The target is the UPF0738 protein D0469_13030 from Bacillaceae.

Target sequence: MKQKVTIAKAEWRGSELALVPGNETDLSVLKPKGQLLVDSDGLSFIYITEDDEDYIYISLPEAIWPELNVALRENSSVVAVSGGTQLELIGIHSELEYLIENIKGNGNYGEELVKRVEEIFFAESEF

Starting binder sequence: MKSLEELGREVAGEKGVDEKEVLRVARQKMPLLEGFFSERDQYANLLYQAARQLREEQAAAAQ

Modelled complex:
């Protein structure tokens, strides 16, 4: 089974966006890989990390995308936090910007994912 | 569904990278995504990340 950490909520800690996993997770063992990928069926983005043994996939479901968009637009730090440990999601701004631009209008990502990305990240688009 | 090669041609044209190179790099990245992502997501994720890498390598080589 591939290891997945699902973010359950996003909270602001001052100017920093804190992402809280649904299950307590020792984030201190994770190394951020600075890559953000799409899970189209899950309507989520996947931030890649690794420990000494495996890739660990941090799932950012659409429920938190509005806060992610604010963090992108304001260039706010994005940090996963759990049980006294934390992990800054380095590179996520440039990765997210690249990803949403590739998804916009691009049926290769699937109709529902494209619609949700356009609605949340491109809310003021004409058409 | 488009094949990896069909989507690779599209992404290569879109991003201005060599079609054979983007496919080669995408295939090297496949183990990262196998077993977690659907086939559709594998193709799109791999190709756009491969294109990003090639563009970064082009930029570094131009310095």
């Amino acid at each position: 089974m591939k290891q997945k950490v699902t973010i359950a909520k996003a909270e602001w800690r001052g100017s920093e966006l804190a992402l809280v996993p649904g299950n307590e997770t020792d984030l201190s063992v994770l190394k951020p890989k600075g890559q953000l990928l799409v899970d189209s069926d899950g309507l989520s983005f996947i931030y890649i990390t690794e420990d000494d043994e495996d890739y660990i996939y941090i799932s950012l479901p659409e429920a938190i995308w509005p806060e992610l968009n604010v963090a992108l637009r304001e260039n706010s730090s994005v940090v996963a936090v759990s049980g006294g440990t934390q992990l800054e999601l380095i590179g996520i701004h440039s990765e997210l910007e690249y990803l949403i631009e590739n998804i916009k209008g691009n049926g290769n990502y699937g109709e529902e994912l494209v619609k949700r990305v356009e609605e949340i990240f491109f809310a003021e688009s004409e058409f | 569904m488009k094949s990896l090669e069909e989507l690779g041609r599209e992404v290569a044209g879109e991003k201005g990278v060599d079609e054979k190179e983007v496919l080669r790099v995408a295939r090297q990245k496949m183990p990262l995504l196998e077993g977690f992502f659907s086939e559709r997501d594998q193709y799109a994720n791999l190709l756009y990340q491969a294109a990003r890498q090639l563009r970064e390598e082009q930029a570094a080589a131009a310095q």

All structures and binding effects described here are computed estimates, which would need confirming by experiment.

## Trial 1: Glu14Phe

The Glu14Phe variant is predicted to be a worse binder than the current lead, which at this point is the starting design. Glu14, in the binder's first helix, only grazes target Asn102, and the phenylalanine finds no steady partner. Binder Lys2, Leu7 and Glu10 also lose their contacts with target Asn108. The bulky ring may shift how this helix sits, which would explain losses away from the edit itself. Glu14 stays.

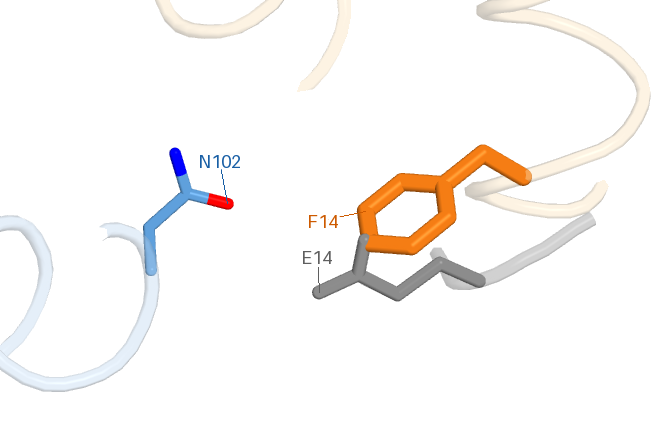
Glu14Phe near target Asn102, with the old side chain in gray, the new one in orange and the target in blue. In every panel, a dashed line is a polar contact in that particular model; only those that persist from model to model count as bonds in the text.

## Trial 2: Tyr48Phe

The Tyr48Phe variant's affinity is estimated to be lower than that of the current lead. Tyr48, in the binder's third helix, rests against target Asn102 and Tyr109 and hydrogen bonds to Asn106. Phenylalanine keeps that packing and a backbone hydrogen bond with target Tyr98, and even adds packing against Tyr98. Lacking the hydroxyl, however, it loses the bond to Asn106, which is the likely cost. Tyr48 is retained.

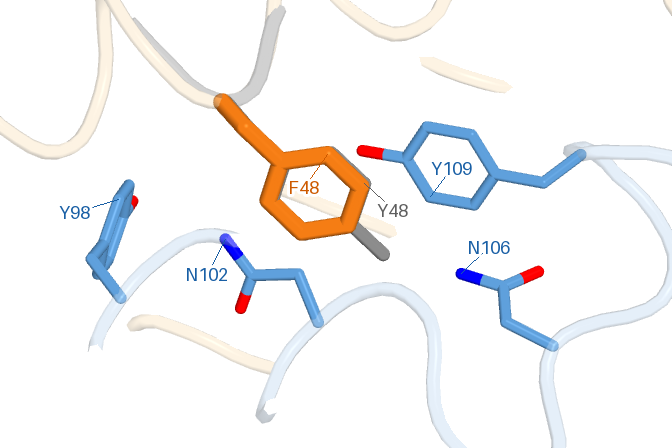
Tyr48Phe among target Tyr98, Asn102, Asn106 and Tyr109.

## Trial 3: Asn45Trp

The Asn45Trp variant and the current lead are predicted to bind about equally. Asn45, in the binder's third helix, lies against target Leu37 and Val38 and hydrogen bonds to the Val38 backbone. Tryptophan gives up that bond and covers target Gln35 and Leu37, while neighbouring contacts shuffle. Its broad surface may roughly repay the lost polar interaction. The edit is not kept.

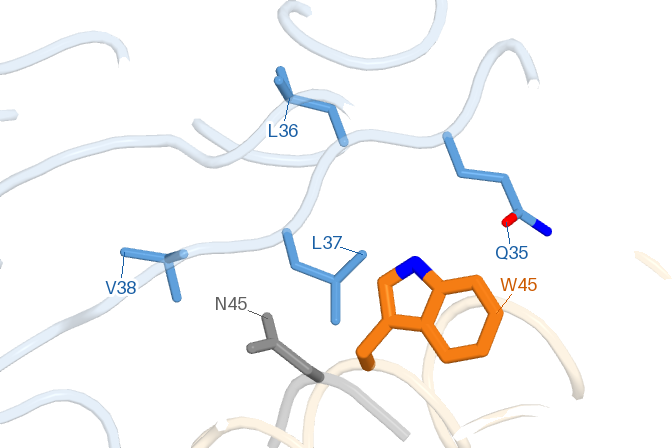
Asn45Trp beside target Gln35, Leu36, Leu37 and Val38.

## Trial 4: Tyr43Asn

Tyr43Asn is estimated to boost binding over the current lead. Position 43 is in the binder's third helix, and neither residue makes steady contact with the target, so the contacts do not explain the gain. An effect on the binder's own fold is possible but unproven. This variant becomes the current lead.

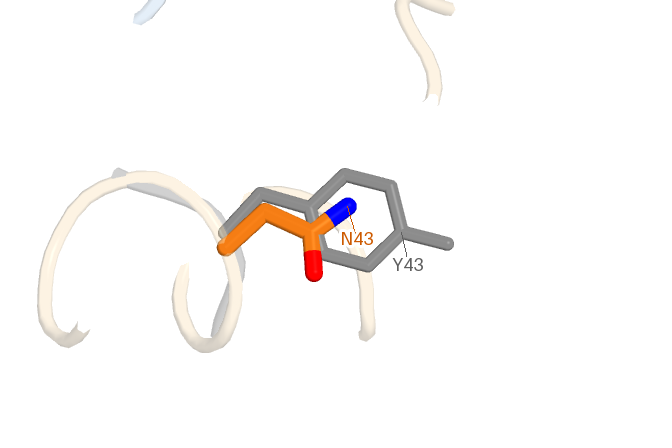
Tyr43Asn, with no target residue close enough to be drawn.

## Trial 5: Leu32Ile

The Leu32Ile variant is modelled to be about as good a binder as the current lead. Leu32, in the binder's second helix, sits against target Tyr55 and shares a backbone hydrogen bond with Tyr57. Isoleucine preserves both and also reaches target Ile48, while binder Arg52 gains a hydrogen bond to target Ser94. Extra contacts need not bring an advantage, and these equally sized hydrophobic residues seem to do the same job. Leu32 stays.

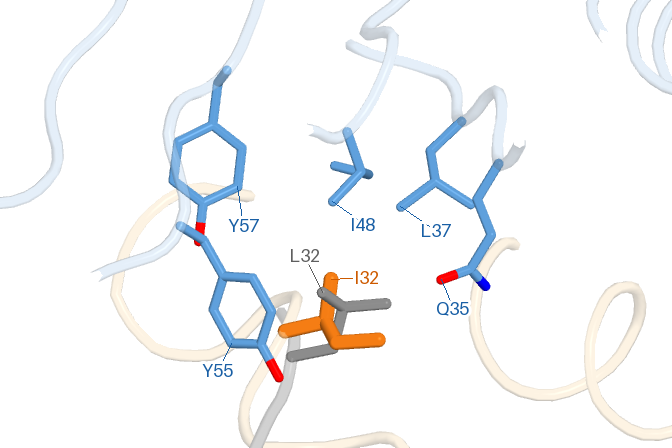
Leu32Ile with target Gln35, Leu37, Ile48, Tyr55 and Tyr57.

## Trial 6: Leu7Gln

The Leu7Gln variant's affinity is estimated to be far lower than that of the current lead. Both side chains touch target Asn108 from the binder's first helix, so the differences lie elsewhere. Binder Lys2 and Glu10 lose contacts with Asn108, and binder Lys15 comes off target Tyr98. New packing by binder Tyr48 against target Tyr98 and Leu99 does not compensate. A hydrophobic residue here plausibly helps hold the helix in place, a job that a polar amide does poorly. Leu7 is retained.

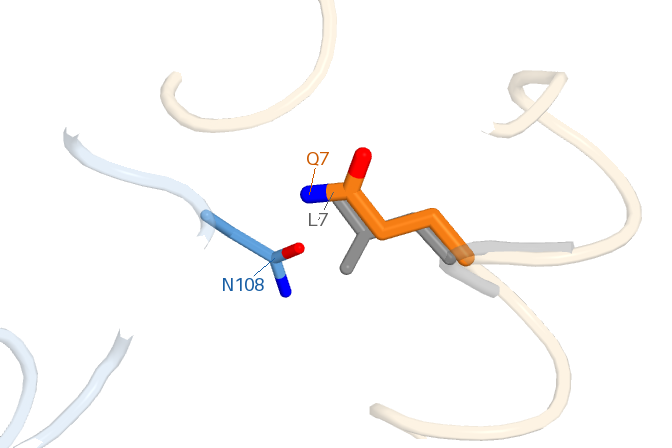
Leu7Gln next to target Asn108.

## Trial 7: Ala44Leu

Set against the current lead, the Ala44Leu variant is predicted to bind tighter. Ala44, in the binder's third helix, offers only a methyl group to target Tyr109. Leucine keeps that contact and extends to target Asn108, and binder Tyr48 gains packing against target Tyr98. The longer hydrophobic side chain probably fills space that alanine leaves open beside the aromatic ring. The current lead now carries Tyr43Asn/Ala44Leu.

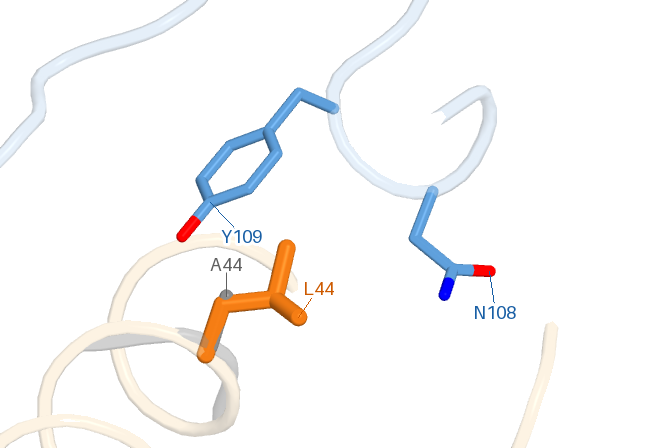
Ala44Leu beside target Asn108 and Tyr109.

## Trial 8: Leu46Ile

Leu46Ile is estimated to leave binding much as it is in the current lead. Although position 46 lies in the binder's third helix close to interface residues, neither side chain steadily touches the target. Successive residues in a helix point in different directions, so near neighbours can have very different roles. The edit is set aside.

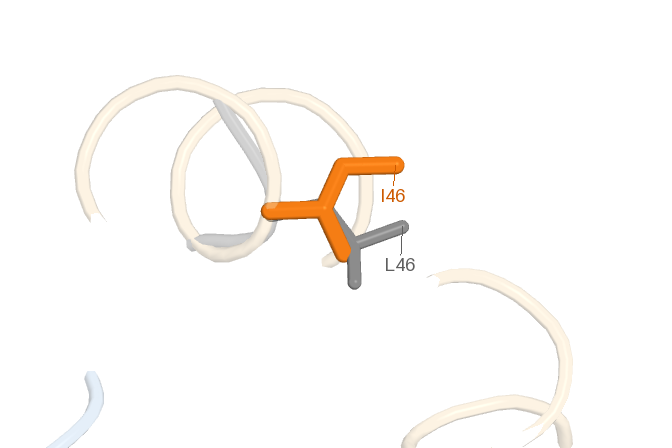
Leu46Ile, with no target residue near enough to show.

## Trial 9: Arg52Phe

The Arg52Phe variant is expected to be about as good a binder as the current lead. Arg52, in the binder's third helix, forms a salt bridge with target Glu95 and leans on Tyr98. Phenylalanine loses the bridge but keeps the packing and adds a backbone hydrogen bond with Tyr98, while binder Gln49 gains a hydrogen bond to target Gln35. These changes may cancel, or the bridge may contribute little, as is common when charges are exposed to water. Arg52 stays.

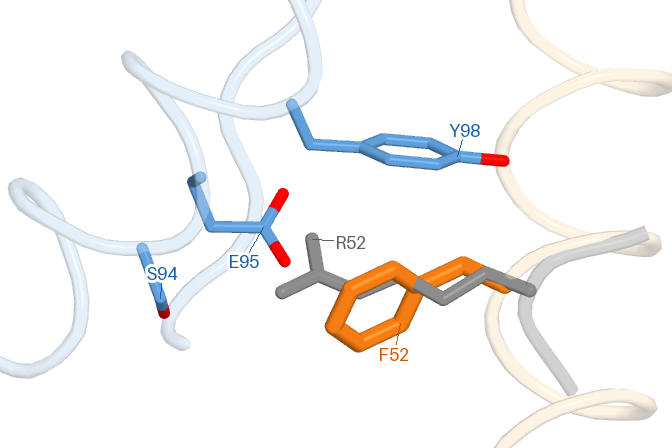
Arg52Phe with target Ser94, Glu95 and Tyr98.

## Trial 10: Leu32Ile

Tried again with Leu44 now present, Leu32Ile gives an estimated affinity close to that of the current lead. Both residues lie against target Tyr55, and isoleucine makes a backbone hydrogen bond with target Tyr57 that this lead lacks. The same outcome in two backgrounds strengthens the inference that either isomer suits this site. Leucine is again retained.

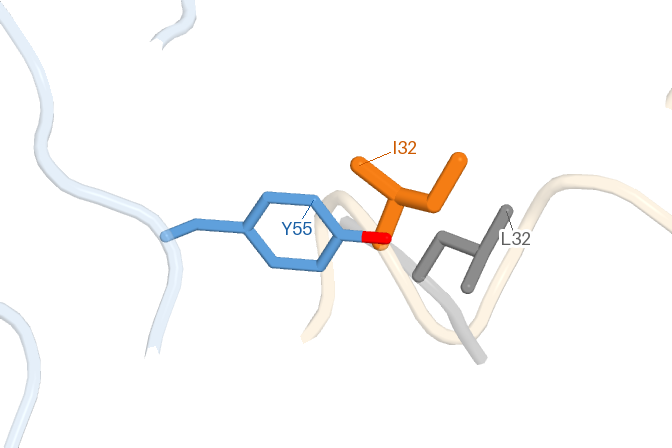
Leu32Ile next to target Tyr55.

## Trial 11: Gln49Asn

The Gln49Asn variant and the current lead are computed to bind about the same. Gln49, in the binder's third helix, contacts target Leu37 and hydrogen bonds to Glu95. Asparagine carries the same amide on a shorter stalk and only brushes target Gln35 and Leu37. Elsewhere, binder Phe36 gains contact with target Lys2. The bond to Glu95 therefore looks dispensable, though the edit is not kept.

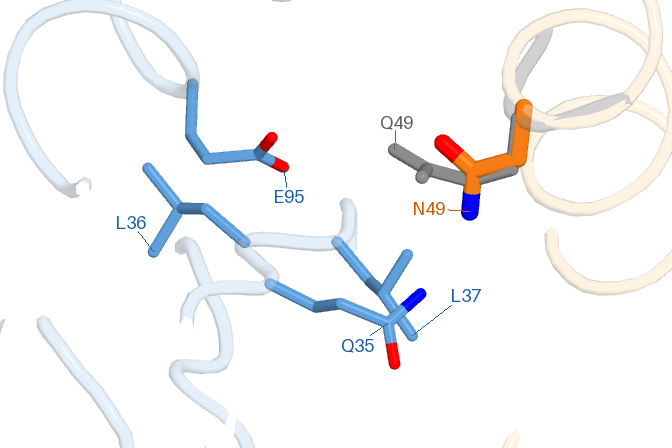
Gln49Asn with target Gln35, Leu36, Leu37 and Glu95.

## Trial 12: Leu7Val

Leu7Val is estimated to make no real difference to binding relative to the current lead. The shorter valine loses leucine's contact with target Asn108. Compare glutamine, which keeps that contact yet fares far worse. Together they suggest that hydrophobic character at binder position 7 matters more than reaching the target. Leu7 stays.

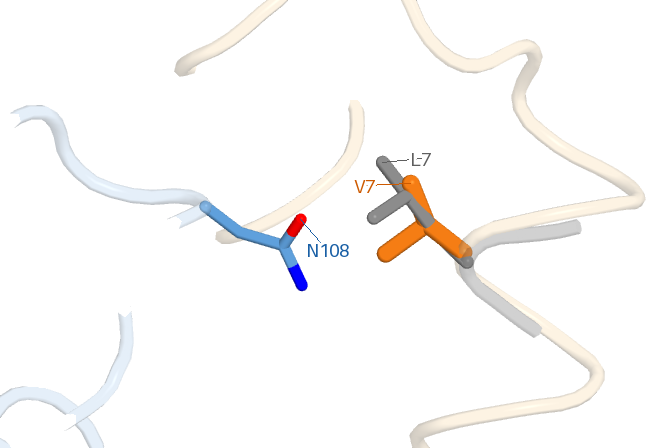
Leu7Val near target Asn108.

## Trial 13: Glu34Ser

The Glu34Ser variant is predicted to bind about as well as the current lead. Glu34, in the loop after the binder's second helix, has only a glancing contact with target Lys2, and serine has no steady contact at all. Opposite charges that scarcely meet probably contribute little. The current lead is unchanged.

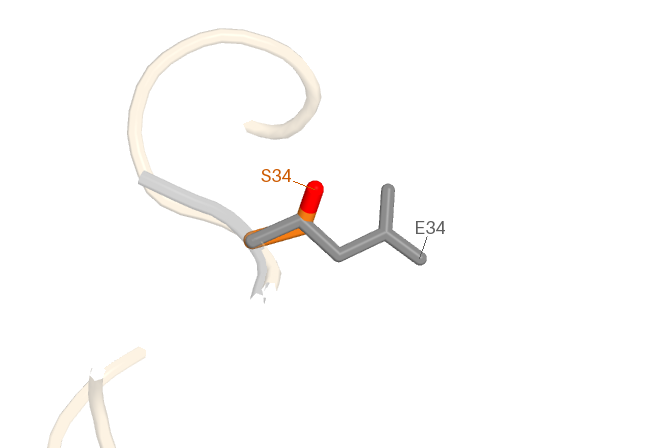
Glu34Ser, with no target residue close enough to appear.

## Trial 14: Leu33Val

The Leu33Val variant's affinity is estimated to be higher than that of the current lead. Leu33, in the binder's second helix, rests on target Leu37, which valine hardly reaches. Its neighbour Leu32, however, gains packing against target Leu37 and Ile48 and recovers the backbone hydrogen bond with Tyr57. The smaller residue may let Leu32 settle more fully onto the target's strands. The current lead becomes Leu33Val/Tyr43Asn/Ala44Leu.

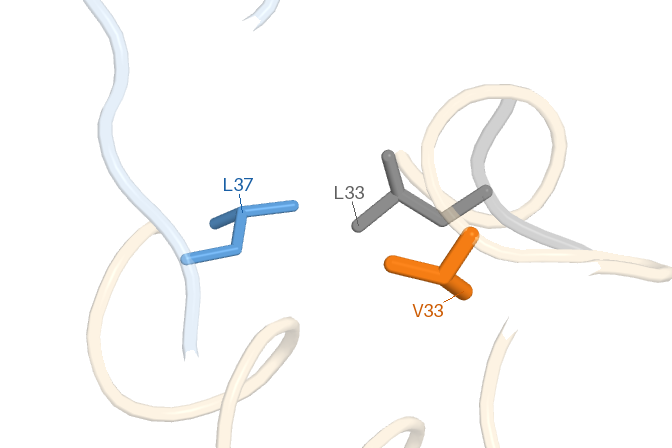
Leu33Val beside target Leu37.

## Trial 15: Leu32Asp

Compared with the current lead, the Leu32Asp variant is predicted to bind more weakly. Binder Leu32 nestles against target Leu37, Ile48 and Tyr55, whereas aspartate merely skims Tyr55 and Tyr57 and loses the backbone hydrogen bond. Binder Gln49 also loses its bonds to target Gln35 and Glu95. A short, charged side chain is costly to remove from water and probably suits this hydrophobic patch poorly. The edit is dropped.

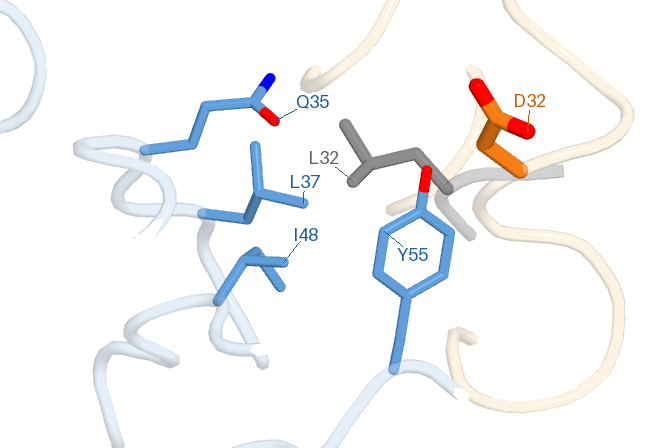
Leu32Asp with target Gln35, Leu37, Ile48 and Tyr55.

## Trial 16: Leu32Gly

Leu32Gly is estimated to diminish binding relative to the current lead. Glycine gives up leucine's packing and backbone hydrogen bond, leaving faint contact with target Tyr55 and Tyr57. Binder Val33 now meets both tyrosines, apparently without making up the loss. Since glycine adds no charge, missing hydrophobic bulk is the simplest explanation for both this result and that of aspartate. Leu32 stays.

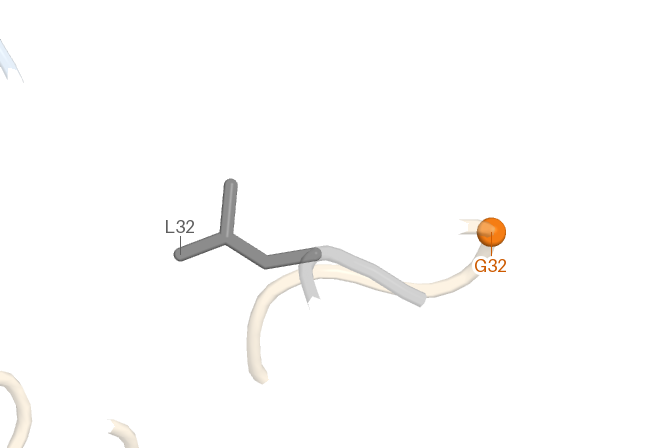
Leu32Gly, with the old binder laid onto the new pose and no target residue close enough to be drawn.

## Trial 17: Leu44Phe

The Leu44Phe variant is modelled to be a worse binder than the current lead. Both residues lie against target Asn108 and Tyr109, so the contacts alone do not explain the drop. With leucine ahead of both alanine and phenylalanine, the site may prefer an intermediate size and accommodate a rigid ring poorly. Leu44 is retained.

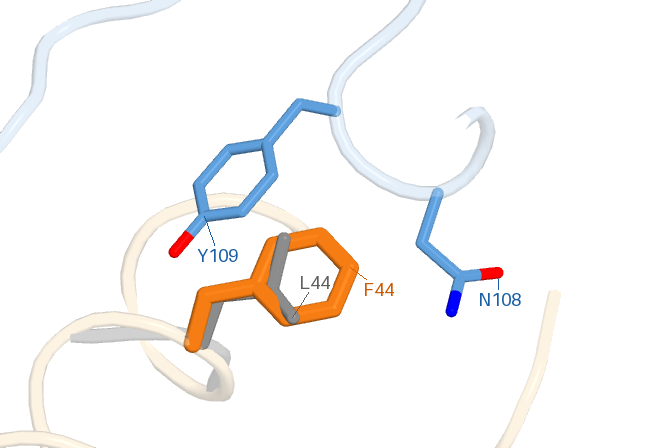
Leu44Phe beside target Asn108 and Tyr109.

## The final design and what the target wants

The best design in the series is Leu33Val/Tyr43Asn/Ala44Leu. It is predicted to bind far better than the starting design, and its interface is modelled with confidence.

Final binder sequence: MKSLEELGREVAGEKGVDEKEVLRVARQKMPLVEGFFSERDQNLNLLYQAARQLREEQAAAAQ

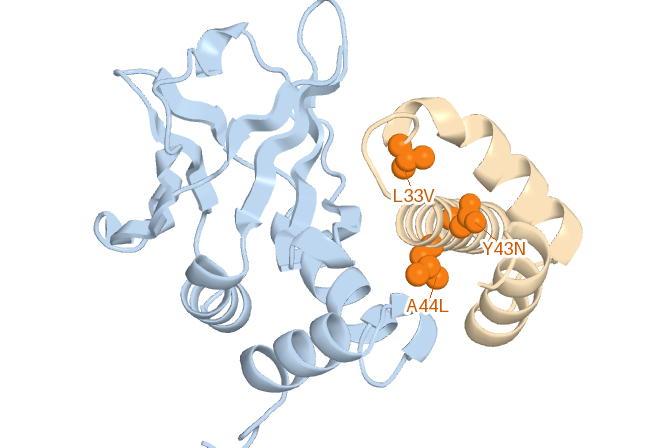
The final complex, with the target in pale blue, the binder in pale orange and the side chains changed by Leu33Val/Tyr43Asn/Ala44Leu as orange spheres.

On the target's strands, the predictions favor hydrophobic cover. Binder position 32 suits leucine or isoleucine against target Leu37, Ile48 and Tyr55, and valine is preferred to leucine at position 33. Binder Phe36 and Phe37 extend this cover around target Ile46. Nearby, binder Arg40 and Asp41 hydrogen bond to target Ser40, and Arg40 pairs with target Asp41. These four binder positions are untested, so their preferences are unknown.

Around the target's helices, the predictions favor leucine at binder position 44, against target Asn108 and Tyr109, and tyrosine at position 48, where it can hydrogen bond to target Asn106. They also favor an aliphatic residue at position 7, which may support the bonds from binder Lys2 and Glu10 to target Asn108. Asparagine is preferred to tyrosine at binder position 43 for no evident reason, while positions 34, 45, 46, 49 and 52 each tolerate the one substitution tried.

The binder edits that the predictions argue against are aspartate or glycine at position 32, phenylalanine at 14 or 44, removal of the hydroxyl at 48 and, most strongly, a polar glutamine at 7.